Mutating an antibody Fv against the IS3510f transposase

Target, the transposase for IS3510f (possibly a single domain of it): MSPEHSIDIFLGLDVGKSEHHACALDRDGNKVFDKPLPQLESELAGVFHQLQELGTVLVIVDQPNTIGALPIAVARDCGCEVGYLPGLAMRKAADLYPGRAKTDKRDAFIIADTEASRV

Starting Fv, with each chain numbered sequentially: VH: QVQLVQSGAEVRKPGASVTVSCKTSGYTFTSYKIVWVRQAPGQGLEWMGVIYPPNGNPYFAQKFKGRVTLTRDTSTSTVFMELSSLRSDDTAIYYCARTPPLIRLIPDDDYGDFWGQGTLVTVSS VL: DIVMTQSPLSLPVTPGEAASISCRSSQSLLFLEGDSFLDWYLQKPGQSPQLLIYLNSNRYTGVPHRFSGSGSGTEFTLKISRVEAEDVGVYYCMQNFHGRTFGQGTKVEIK

In silico complex, binder last:
Amino acid sequence: MSPEHSIDIFLGLDVGKSEHHACALDRDGNKVFDKPLPQLESELAGVFHQLQELGTVLVIVDQPNTIGALPIAVARDCGCEVGYLPGLAMRKAADLYPGRAKTDKRDAFIIADTEASRV
Amino acid sequence: QVQLVQSGAEVRKPGASVTVSCKTSGYTFTSYKIVWVRQAPGQGLEWMGVIYPPNGNPYFAQKFKGRVTLTRDTSTSTVFMELSSLRSDDTAIYYCARTPPLIRLIPDDDYGDFWGQGTLVTVSS
Amino acid sequence: DIVMTQSPLSLPVTPGEAASISCRSSQSLLFLEGDSFLDWYLQKPGQSPQLLIYLNSNRYTGVPHRFSGSGSGTEFTLKISRVEAEDVGVYYCMQNFHGRTFGQGTKVEIK
């Protein structure tokens, strides 16, 4: 039995080579973070620590590959949960959001909002 | 107009507990974290913890884990700090303060930092 | 825990002089390009603390332009270009990278 439906904060990462686009939502859909994150361990940890003041954090990446390895490793070291949103699911979720062009910022929001809305 | 109004001064004996309330007004209570900071007489500022009002989750400074409880009542827009197992070196002014949930993400005139007036807690035998 | 060290701890000044307060952290507070998890507060005599500078160099609303913050990573400076009588009080740096830690404070007073 899972003791926690207790994810409080959903952080979506659209992973990139030098930086990631990140958006974090609470369970009520309030946006609590929406900025690029560099591919640097200390800066990632600082943001994860800030989010953990709000509750249990799930870090969600769109691609489970070597590009995402650093933020995943830092998230686990900080005690965050880690999840994946497969590319097909991401494309279907993106079709529900208005927008003329795909951007890394829009994609990070979609990742976080999709997981925060799941019940 | 944003206000944080704290409960009045308290006197306690060692070993007792104390609760300080912080009633907020003039803003959306669930949009901002509330931190607690204390200051012993003639000393500097010391952070105790923070609470996120939408879910009531607290996060404590390591020194105070196990002795501090933070709670909130969304219907009255009030946060409460309880410090247990009081010692004489817990004599201090206790402040509540409002901060944004995280670093400012979107410019907003109501992004401000606001402090309560402070509550003196005196612990003496 | 991240340790914050301020110097000097006492700073007597003549009105109109510049003042400079240093703050050093035991680890990097770097957040994003140009920002650090470092705030500056002033506590005037008999008052609650008030925010002066957030994220190292951003002046909080209503704070006079004579106050400026600079530095990066582990070393930070608050400058007051022309100290006025109303600037007396205790200045604190604070990190919020992981938890929150205040420096010891710097008491600024008119000599």
């Amino acid at each position: 039995m899972s003791p926690e439906h207790s994810i409080d904060i959903f952080l979506g990462l659209d992973v990139g080579k030098s930086e990631h686009h990140a958006c974090a939502l609470d369970r009520d859909g309030n946006k609590v973070f929406d900025k690029p994150l560099p591919q640097l361990e200390s800066e990632l940890a600082g943001v994860f620590h800030q989010l953990q003041e709000l509750g249990t954090v799930l870090v969600i990446v769109d691609q489970p590959n070597t590009i995402g390895a650093l933020p995943i490793a830092v998230a686990r070291d900080c005690g965050c949960e880690v999840g994946y949103l497969p590319g097909l699911a991401m494309r279907k979720a993106a079709d529900l959001y208005p927008g003329r062009a795909k951007t890394d910022k829009r994609d990070a929001f979609i990742i976080a909002d999709t997981e925060a809305s799941r019940v | 107009q944003v206000q944080l109004v704290q409960s009045g001064a308290e006197v306690r004996k060692p070993g007792a507990s104390v609760t300080v309330s912080c009633k907020t007004s003039g803003y959306t209570f669930t949009s901002y974290k509330i931190v607690w900071v204390r200051q012993a007489p003639g000393q500097g500022l010391e952070w105790m913890g923070v609470i996120y009002p939408p879910n009531g989750n607290p996060y404590f400074a390591q020194k105070f884990k196990g002795r501090v409880t933070l709670t909130r009542d969304t219907s009255t827009s009030t946060v409460f700090m309880e410090l247990s197992s009081l010692r004489s070196d817990d004599t201090a002014i206790y402040y509540c303060a409002r901060t944004p949930p995280l670093i400012r993400l979107i410019p907003d005139d109501d992004y401000g930092d606001f402090w309560g007036q402070g509550t003196l807690v005196t612990v003496s035998s | 825990d991240i340790v914050m060290t301020q110097s000097p701890l006492s700073l007597p000044v003549t009105p109109g002089e510049a003042a400079s307060i240093s703050c050093r952290s035991s680890q990097s507070l770097l957040f994003l390009e140009g920002d650090s998890f470092l705030d500056w507060y002033l506590q005037k005599p008999g008052q609650s603390p008030q925010l002066l500078i957030y994220l190292n160099s951003n002046r909080y609303t209503g704070v006079p332009h004579r106050f400026s913050g600079s530095g990066s990573g582990t070393e930070f400076t608050l400058k007051i270009s022309r100290v006025e009588a109303e600037d007396v009080g205790v200045y604190y740096c604070m990190q919020n990278f992981h938890g929150r830690t205040f420096g010891q404070g710097t008491k600024v007073e008119i000599k």

All complexes described here were modeled, and the binding outcomes drawn from them are predictions, not measurements.

1. Light L32F/G99L was examined for binding, and the prediction was a loss relative to the starting design. Light Leu32 had rested against target Lys35, Leu37 and Pro38, whereas the more rigid phenylalanine kept only Pro38. Leucine at light 99 merely grazed target Glu53, as glycine had. Either mutation could have been responsible, and the starting Fv remained the working design.

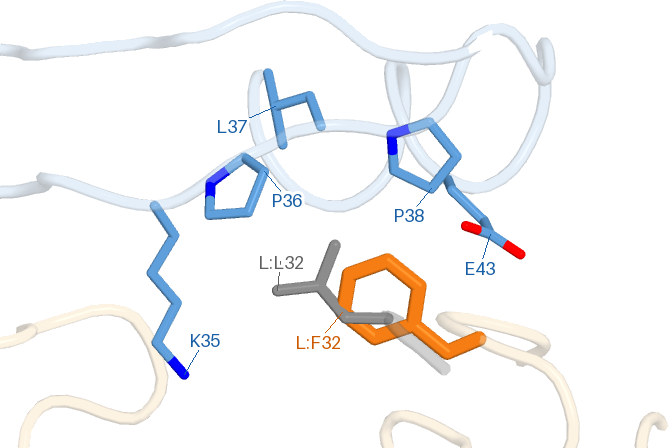
Light L32F is shown with target Lys35 to Pro38, the old side chain in gray, the new in orange and the target residues in blue. The close-ups each come from a single predicted structure, whose polar contacts are dashed; some don't hold up in repeat predictions, and the text doesn't count them.

2. Heavy Y59R/light F97Q was expected to weaken the complex greatly and was set aside. Heavy Tyr59 had lain against target Glu53, and light Phe97 against target Gly46 and His49, all helical residues. The candidate could not be placed reliably, so it is only an inference that this helix was better covered by aromatic rings than by flexible polar chains.

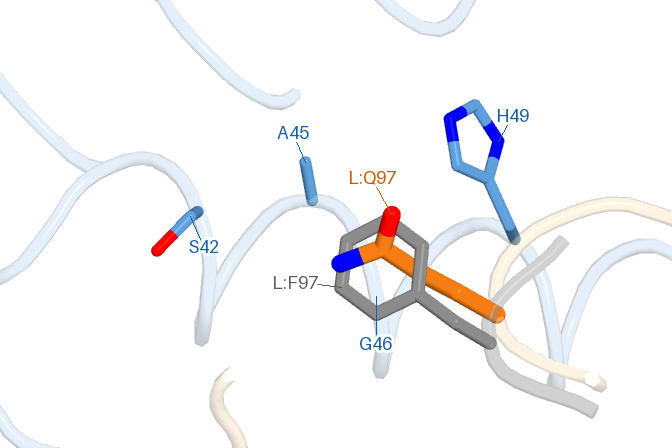
Light F97Q is shown with target Ser42, Ala45, Gly46 and His49.

3. With heavy P54K, the binder was predicted to hold the target more firmly. Proline had scarcely reached target Asp26 and Asp28, but the long, positively charged lysine formed salt bridges with both, which probably explained the gain. Nearby, heavy Tyr52 lost its hydrogen bond to target Asp26, and heavy Asn57 exchanged bonds to target Asp8 and the Leu54 backbone for one to the Glu53 backbone. This candidate became the working design.

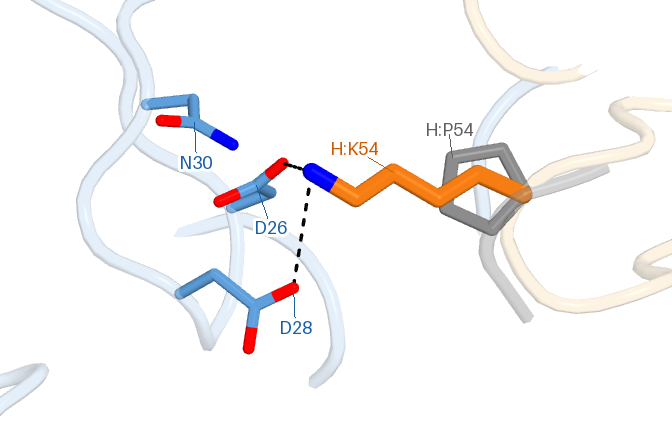
Heavy P54K is shown with target Asp26, Asp28 and Asn30.

4. Applied to the working design, heavy N55R strongly disfavored predicted binding and was dropped. Asparagine had hydrogen-bonded to the backbone of target Leu54. No dependable arrangement emerged for arginine, which may have been too long for a site so close to the target's main chain.

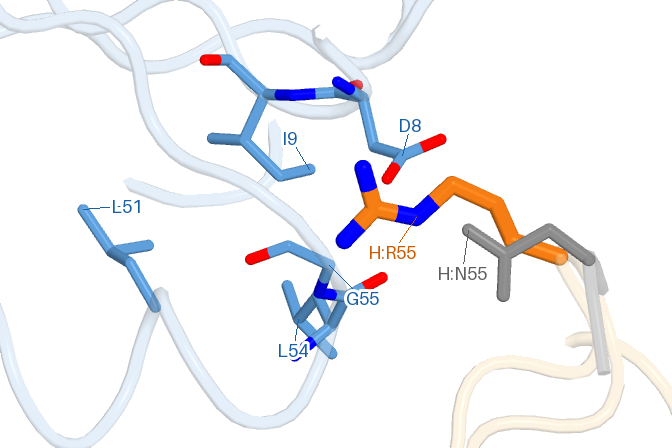
Heavy N55R is overlaid on the earlier design's pose near target Asp8, Leu54 and Gly55.

5. For light D35R/H98A, the computed result was a large loss, and neither mutation was kept. Light His98 had leaned on target His49, while light Asp35 had no persistent target partner. The new geometry was uncertain, and the effect of removing the ring could not be separated from that of reversing the charge.

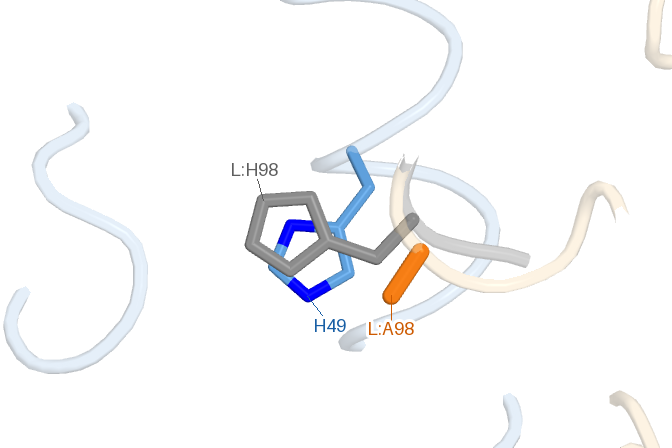
Light H98A is overlaid on the earlier design's pose beside target His49.

6. Heavy L105F/light L32I was expected to leave the complex about as stable as before. Heavy Leu105 had stretched along target Lys31 to Asp34, whereas phenylalanine met only Phe33. At light 32, isoleucine preserved the contacts of its isomer leucine with target Lys35, Leu37 and Pro38. The working design stayed as it was.

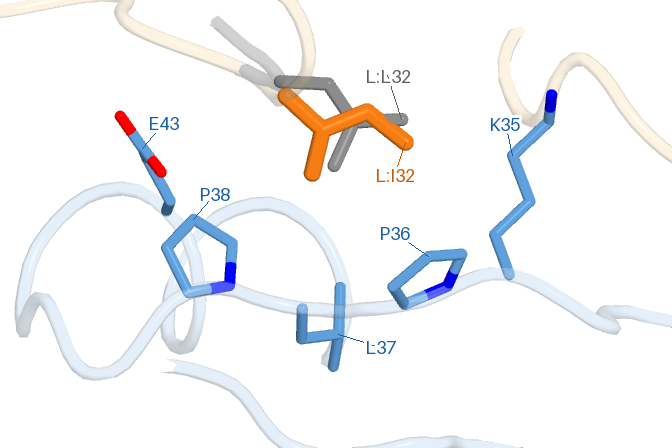
Light L32I is shown with target Lys35, Leu37 and Pro38.

7. With heavy Y52L/N57M, the modeled binder held the target far less firmly, and the pair was discarded. Heavy Tyr52 had covered target Leu54, while heavy Asn57 had touched target Leu54 and Gly55 and hydrogen-bonded to the Glu53 backbone. Methionine lacks the amide that suits exposed backbone, a possible cause, although the model gave no trustworthy view of either replacement.

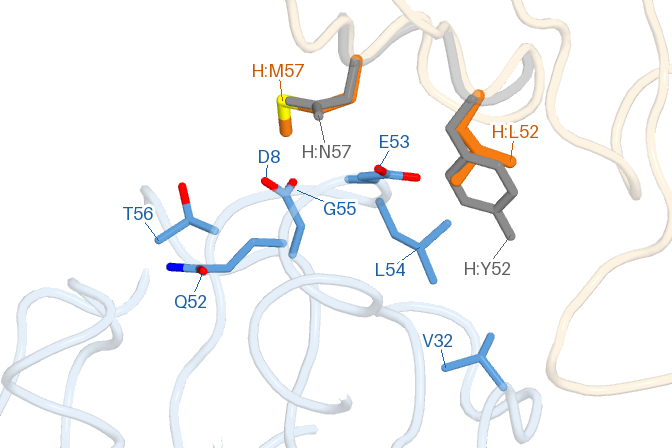
Heavy Y52L/N57M is overlaid on the earlier design's pose near target Glu53, Leu54 and Gly55.

8. On its own, light H98L disfavored predicted binding and was not retained. Leucine sat against target His49 just as histidine had, so the contacts did not explain the loss. The flat shape or polarity of the imidazole ring may have mattered.

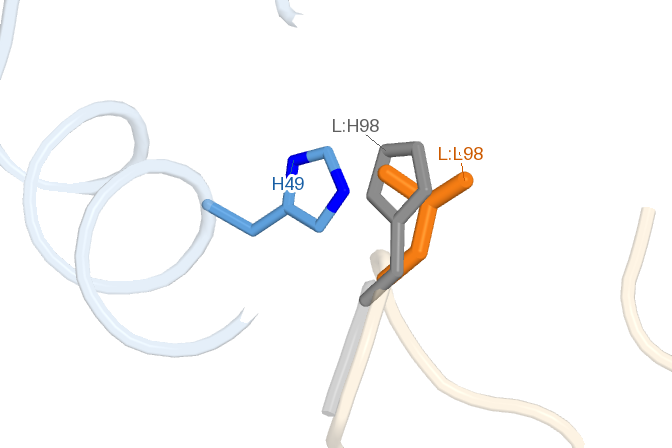
Light H98L is shown with target His49.

9. For heavy K33I, the prediction was parity with the working design, which was kept. Lysine had formed a salt bridge with target Glu53 and lain against Leu54, but isoleucine hardly reached either. Heavy Asn57 also shifted its hydrogen bond from the target Glu53 backbone to Asp8. The salt bridge apparently contributed little overall, perhaps because pairing charges requires stripping water from both.

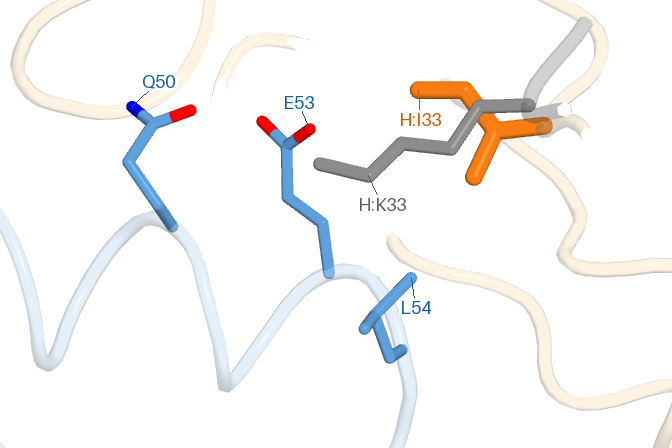
Heavy K33I is shown with target Gln50, Glu53 and Leu54.

10. Light F97L was expected to weaken the complex and was left behind. Phenylalanine had spanned target Ser42, Ala45, Gly46 and His49, of which leucine retained only Gly46. A new backbone hydrogen bond to target Gln50 and adjustments elsewhere did not compensate. The small residues on this helical face probably left a shallow surface best covered by a broad ring.

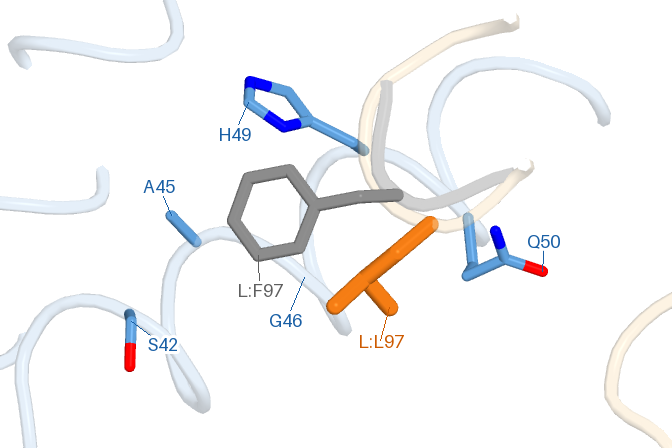
Light F97L is shown with target Ser42, Ala45, Gly46, His49 and Gln50.

11. With light H98E, the binder was predicted to hold the target much less firmly, so histidine stayed. An acid might seem a reasonable partner for target His49, but no well-defined complex was obtained. Since hydrophobic leucine had also lost ground here, the site appeared to prefer the original contact between histidines.

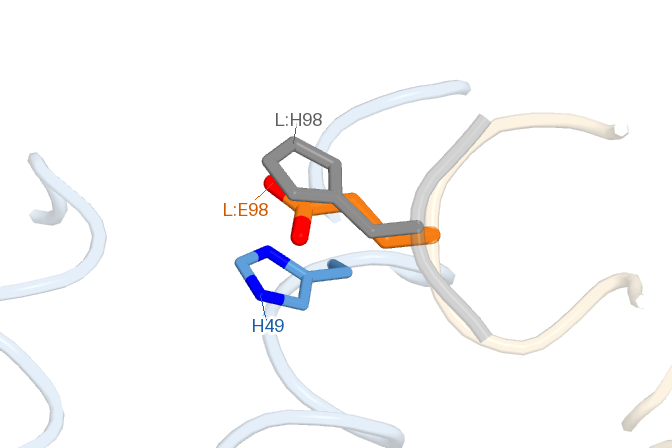
Light H98E is overlaid on the earlier design's pose beside target His49.

12. Introduced into the working design, light G99S disfavored computed binding and was not adopted. Both residues only skimmed target Glu53, leaving no explanation in the contacts. The loop may have needed glycine's small size or backbone freedom, which would also fit the loss in candidate 1.

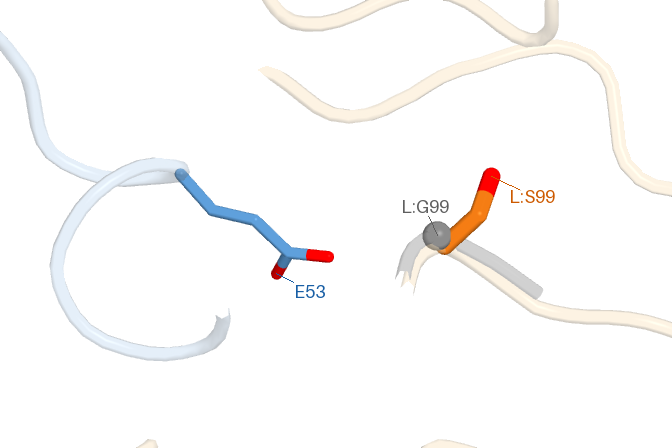
Light G99S is shown with target Glu53.

13. Heavy N55T was examined next, and its predicted binding was level with the working design. Threonine kept asparagine's hydrogen bond to the target Leu54 backbone and added contact with Asp8. Among other shifts, heavy Tyr59 lost contact with target Glu53. Set beside arginine, this suggested that a compact polar side chain suited the position. The mutation was not carried forward.

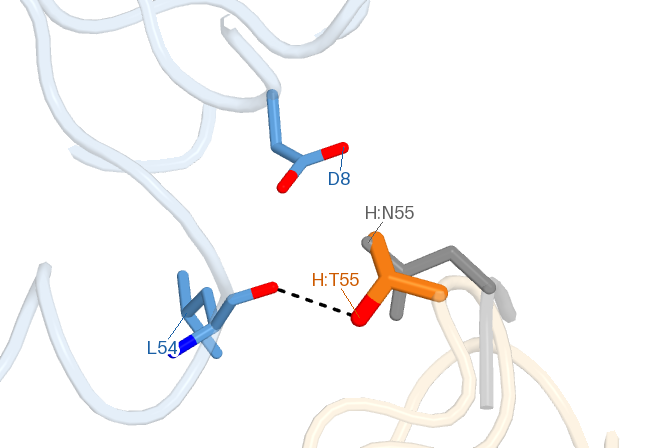
Heavy N55T is shown with target Asp8 and Leu54.

14. Heavy K54R/light F97T was expected to weaken the complex severely and was rejected. Arginine preserved the charge that had paired with target Asp26 and Asp28, while threonine removed the ring covering the target helix. Candidate 10 made the missing ring a plausible cause, but the binder's position was unresolved and arginine was never tried alone.

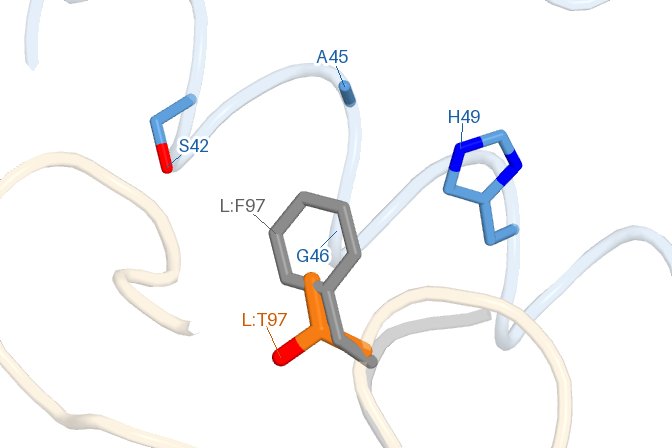
Light F97T is overlaid on the earlier design's pose near target Ser42, Ala45, Gly46 and His49.

15. With heavy K33L/R104K, the modeled binder held the target more firmly, and this became the working design. Heavy Leu33 gave up the salt bridge to target Glu53, as isoleucine had. Heavy Arg104 had only brushed target Lys35, whereas lysine settled against Val32. In the same loop, heavy Pro101 gained contact with target Leu54 and heavy Ile103 with target Gln50 and Leu51, although heavy Leu105 left target Phe33. Better seating of CDR-H3 may have produced the gain, which could not be assigned to either mutation.

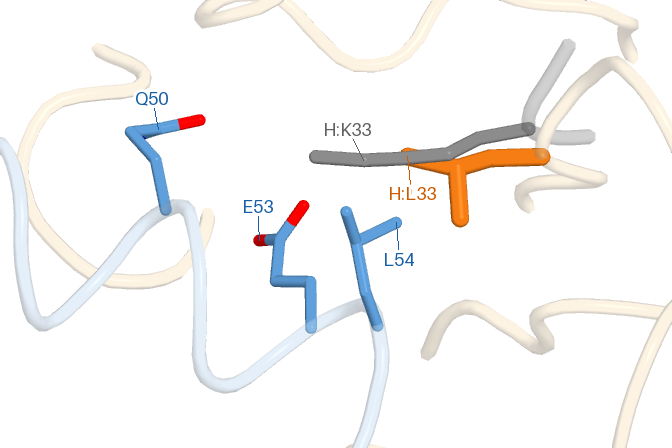
Heavy K33L is shown with target Gln50, Glu53 and Leu54.

16. Applied to that design, heavy P101I/light L32I favored predicted binding, and both mutations were carried forward. Heavy Ile101 met target Leu54 as proline had, while light Ile32 kept target Phe33 and Lys35 but released Leu37 and Pro38. Heavy Leu105 gained a backbone hydrogen bond to target Lys35, and heavy Leu102 lost contact with target Gln50. Removing proline's constraint may have let CDR-H3 adjust, though neither mutation was tested singly.

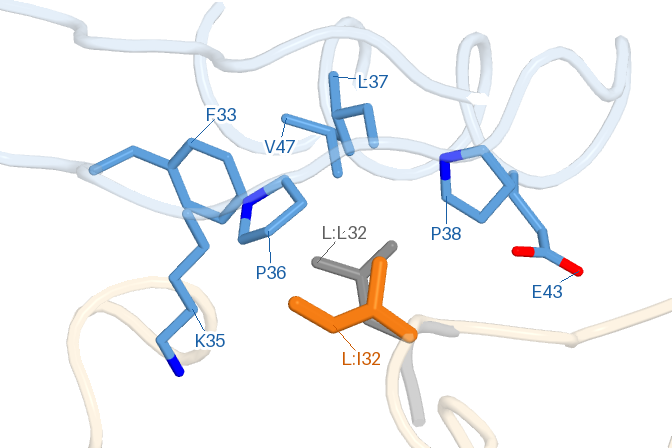
Light L32I is shown with target Phe33, Lys35, Leu37 and Pro38.

17. For heavy L33Y/light F97N, the computed result was a large loss relative to the working design, which stood. Tyrosine made fuller contact with target Glu53 and Leu54 than leucine had. Asparagine kept the backbone bond to target Gln50 and hydrogen-bonded to His49, but surrendered the ring's packing across Ser42, Ala45, Gly46 and His49. Heavy Leu105 also lost its bond to target Lys35. Uncovering the helix was a likely cause, in keeping with every other replacement of light Phe97, but tyrosine may have contributed.

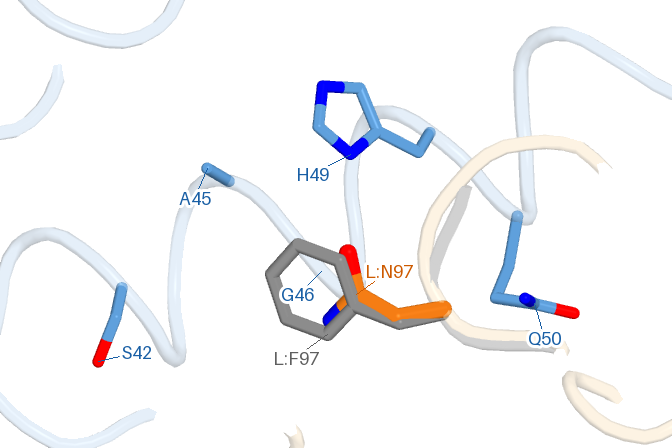
Light F97N is shown with target Ser42, Ala45, Gly46, His49 and Gln50.

The best design was candidate 16, which carried heavy K33L/P54K/P101I/R104K and light L32I. It was predicted to bind far better than the starting Fv, and its interface was modeled with confidence.

Final sequence: VH: QVQLVQSGAEVRKPGASVTVSCKTSGYTFTSYLIVWVRQAPGQGLEWMGVIYPKNGNPYFAQKFKGRVTLTRDTSTSTVFMELSSLRSDDTAIYYCARTPILIKLIPDDDYGDFWGQGTLVTVSS VL: DIVMTQSPLSLPVTPGEAASISCRSSQSLLFIEGDSFLDWYLQKPGQSPQLLIYLNSNRYTGVPHRFSGSGSGTEFTLKISRVEAEDVGVYYCMQNFHGRTFGQGTKVEIK

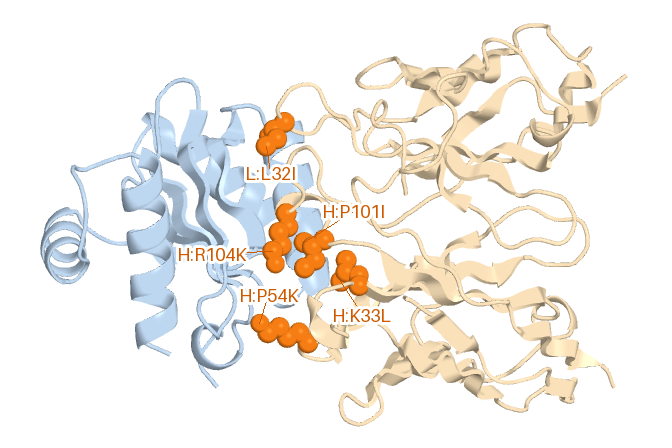
The whole final complex is shown with the target in pale blue, the binder in pale orange and the side chains that differ from the start as orange spheres.

The predictions favored a binder that covered the target's helical face and reached its acidic loop. On the helix, they preferred a broad aromatic ring at light 97, histidine at light 98 against target His49, and glycine at light 99. Light Phe37, Asn96 and Arg100 also engaged this face, the last through a salt bridge to target Glu53, but were never varied. At the acidic loop, lysine at heavy 54, paired with target Asp26 and Asp28, gave the only gain traceable to a single mutation.

Around target Leu54, the predictions favored asparagine or threonine at heavy 55, with heavy Tyr52 and Asn57 left in place. Heavy Leu33 with Lys104, and heavy Ile101 with light Ile32, were favored as pairs, accompanied by largely nonpolar packing on target Val32, Phe33, Leu51 and Leu54. The salt bridge from heavy 33 appeared dispensable. The changes to avoid, by these predictions, were replacing the rings at light 97 or 98, enlarging light Gly99, and placing arginine at heavy 55.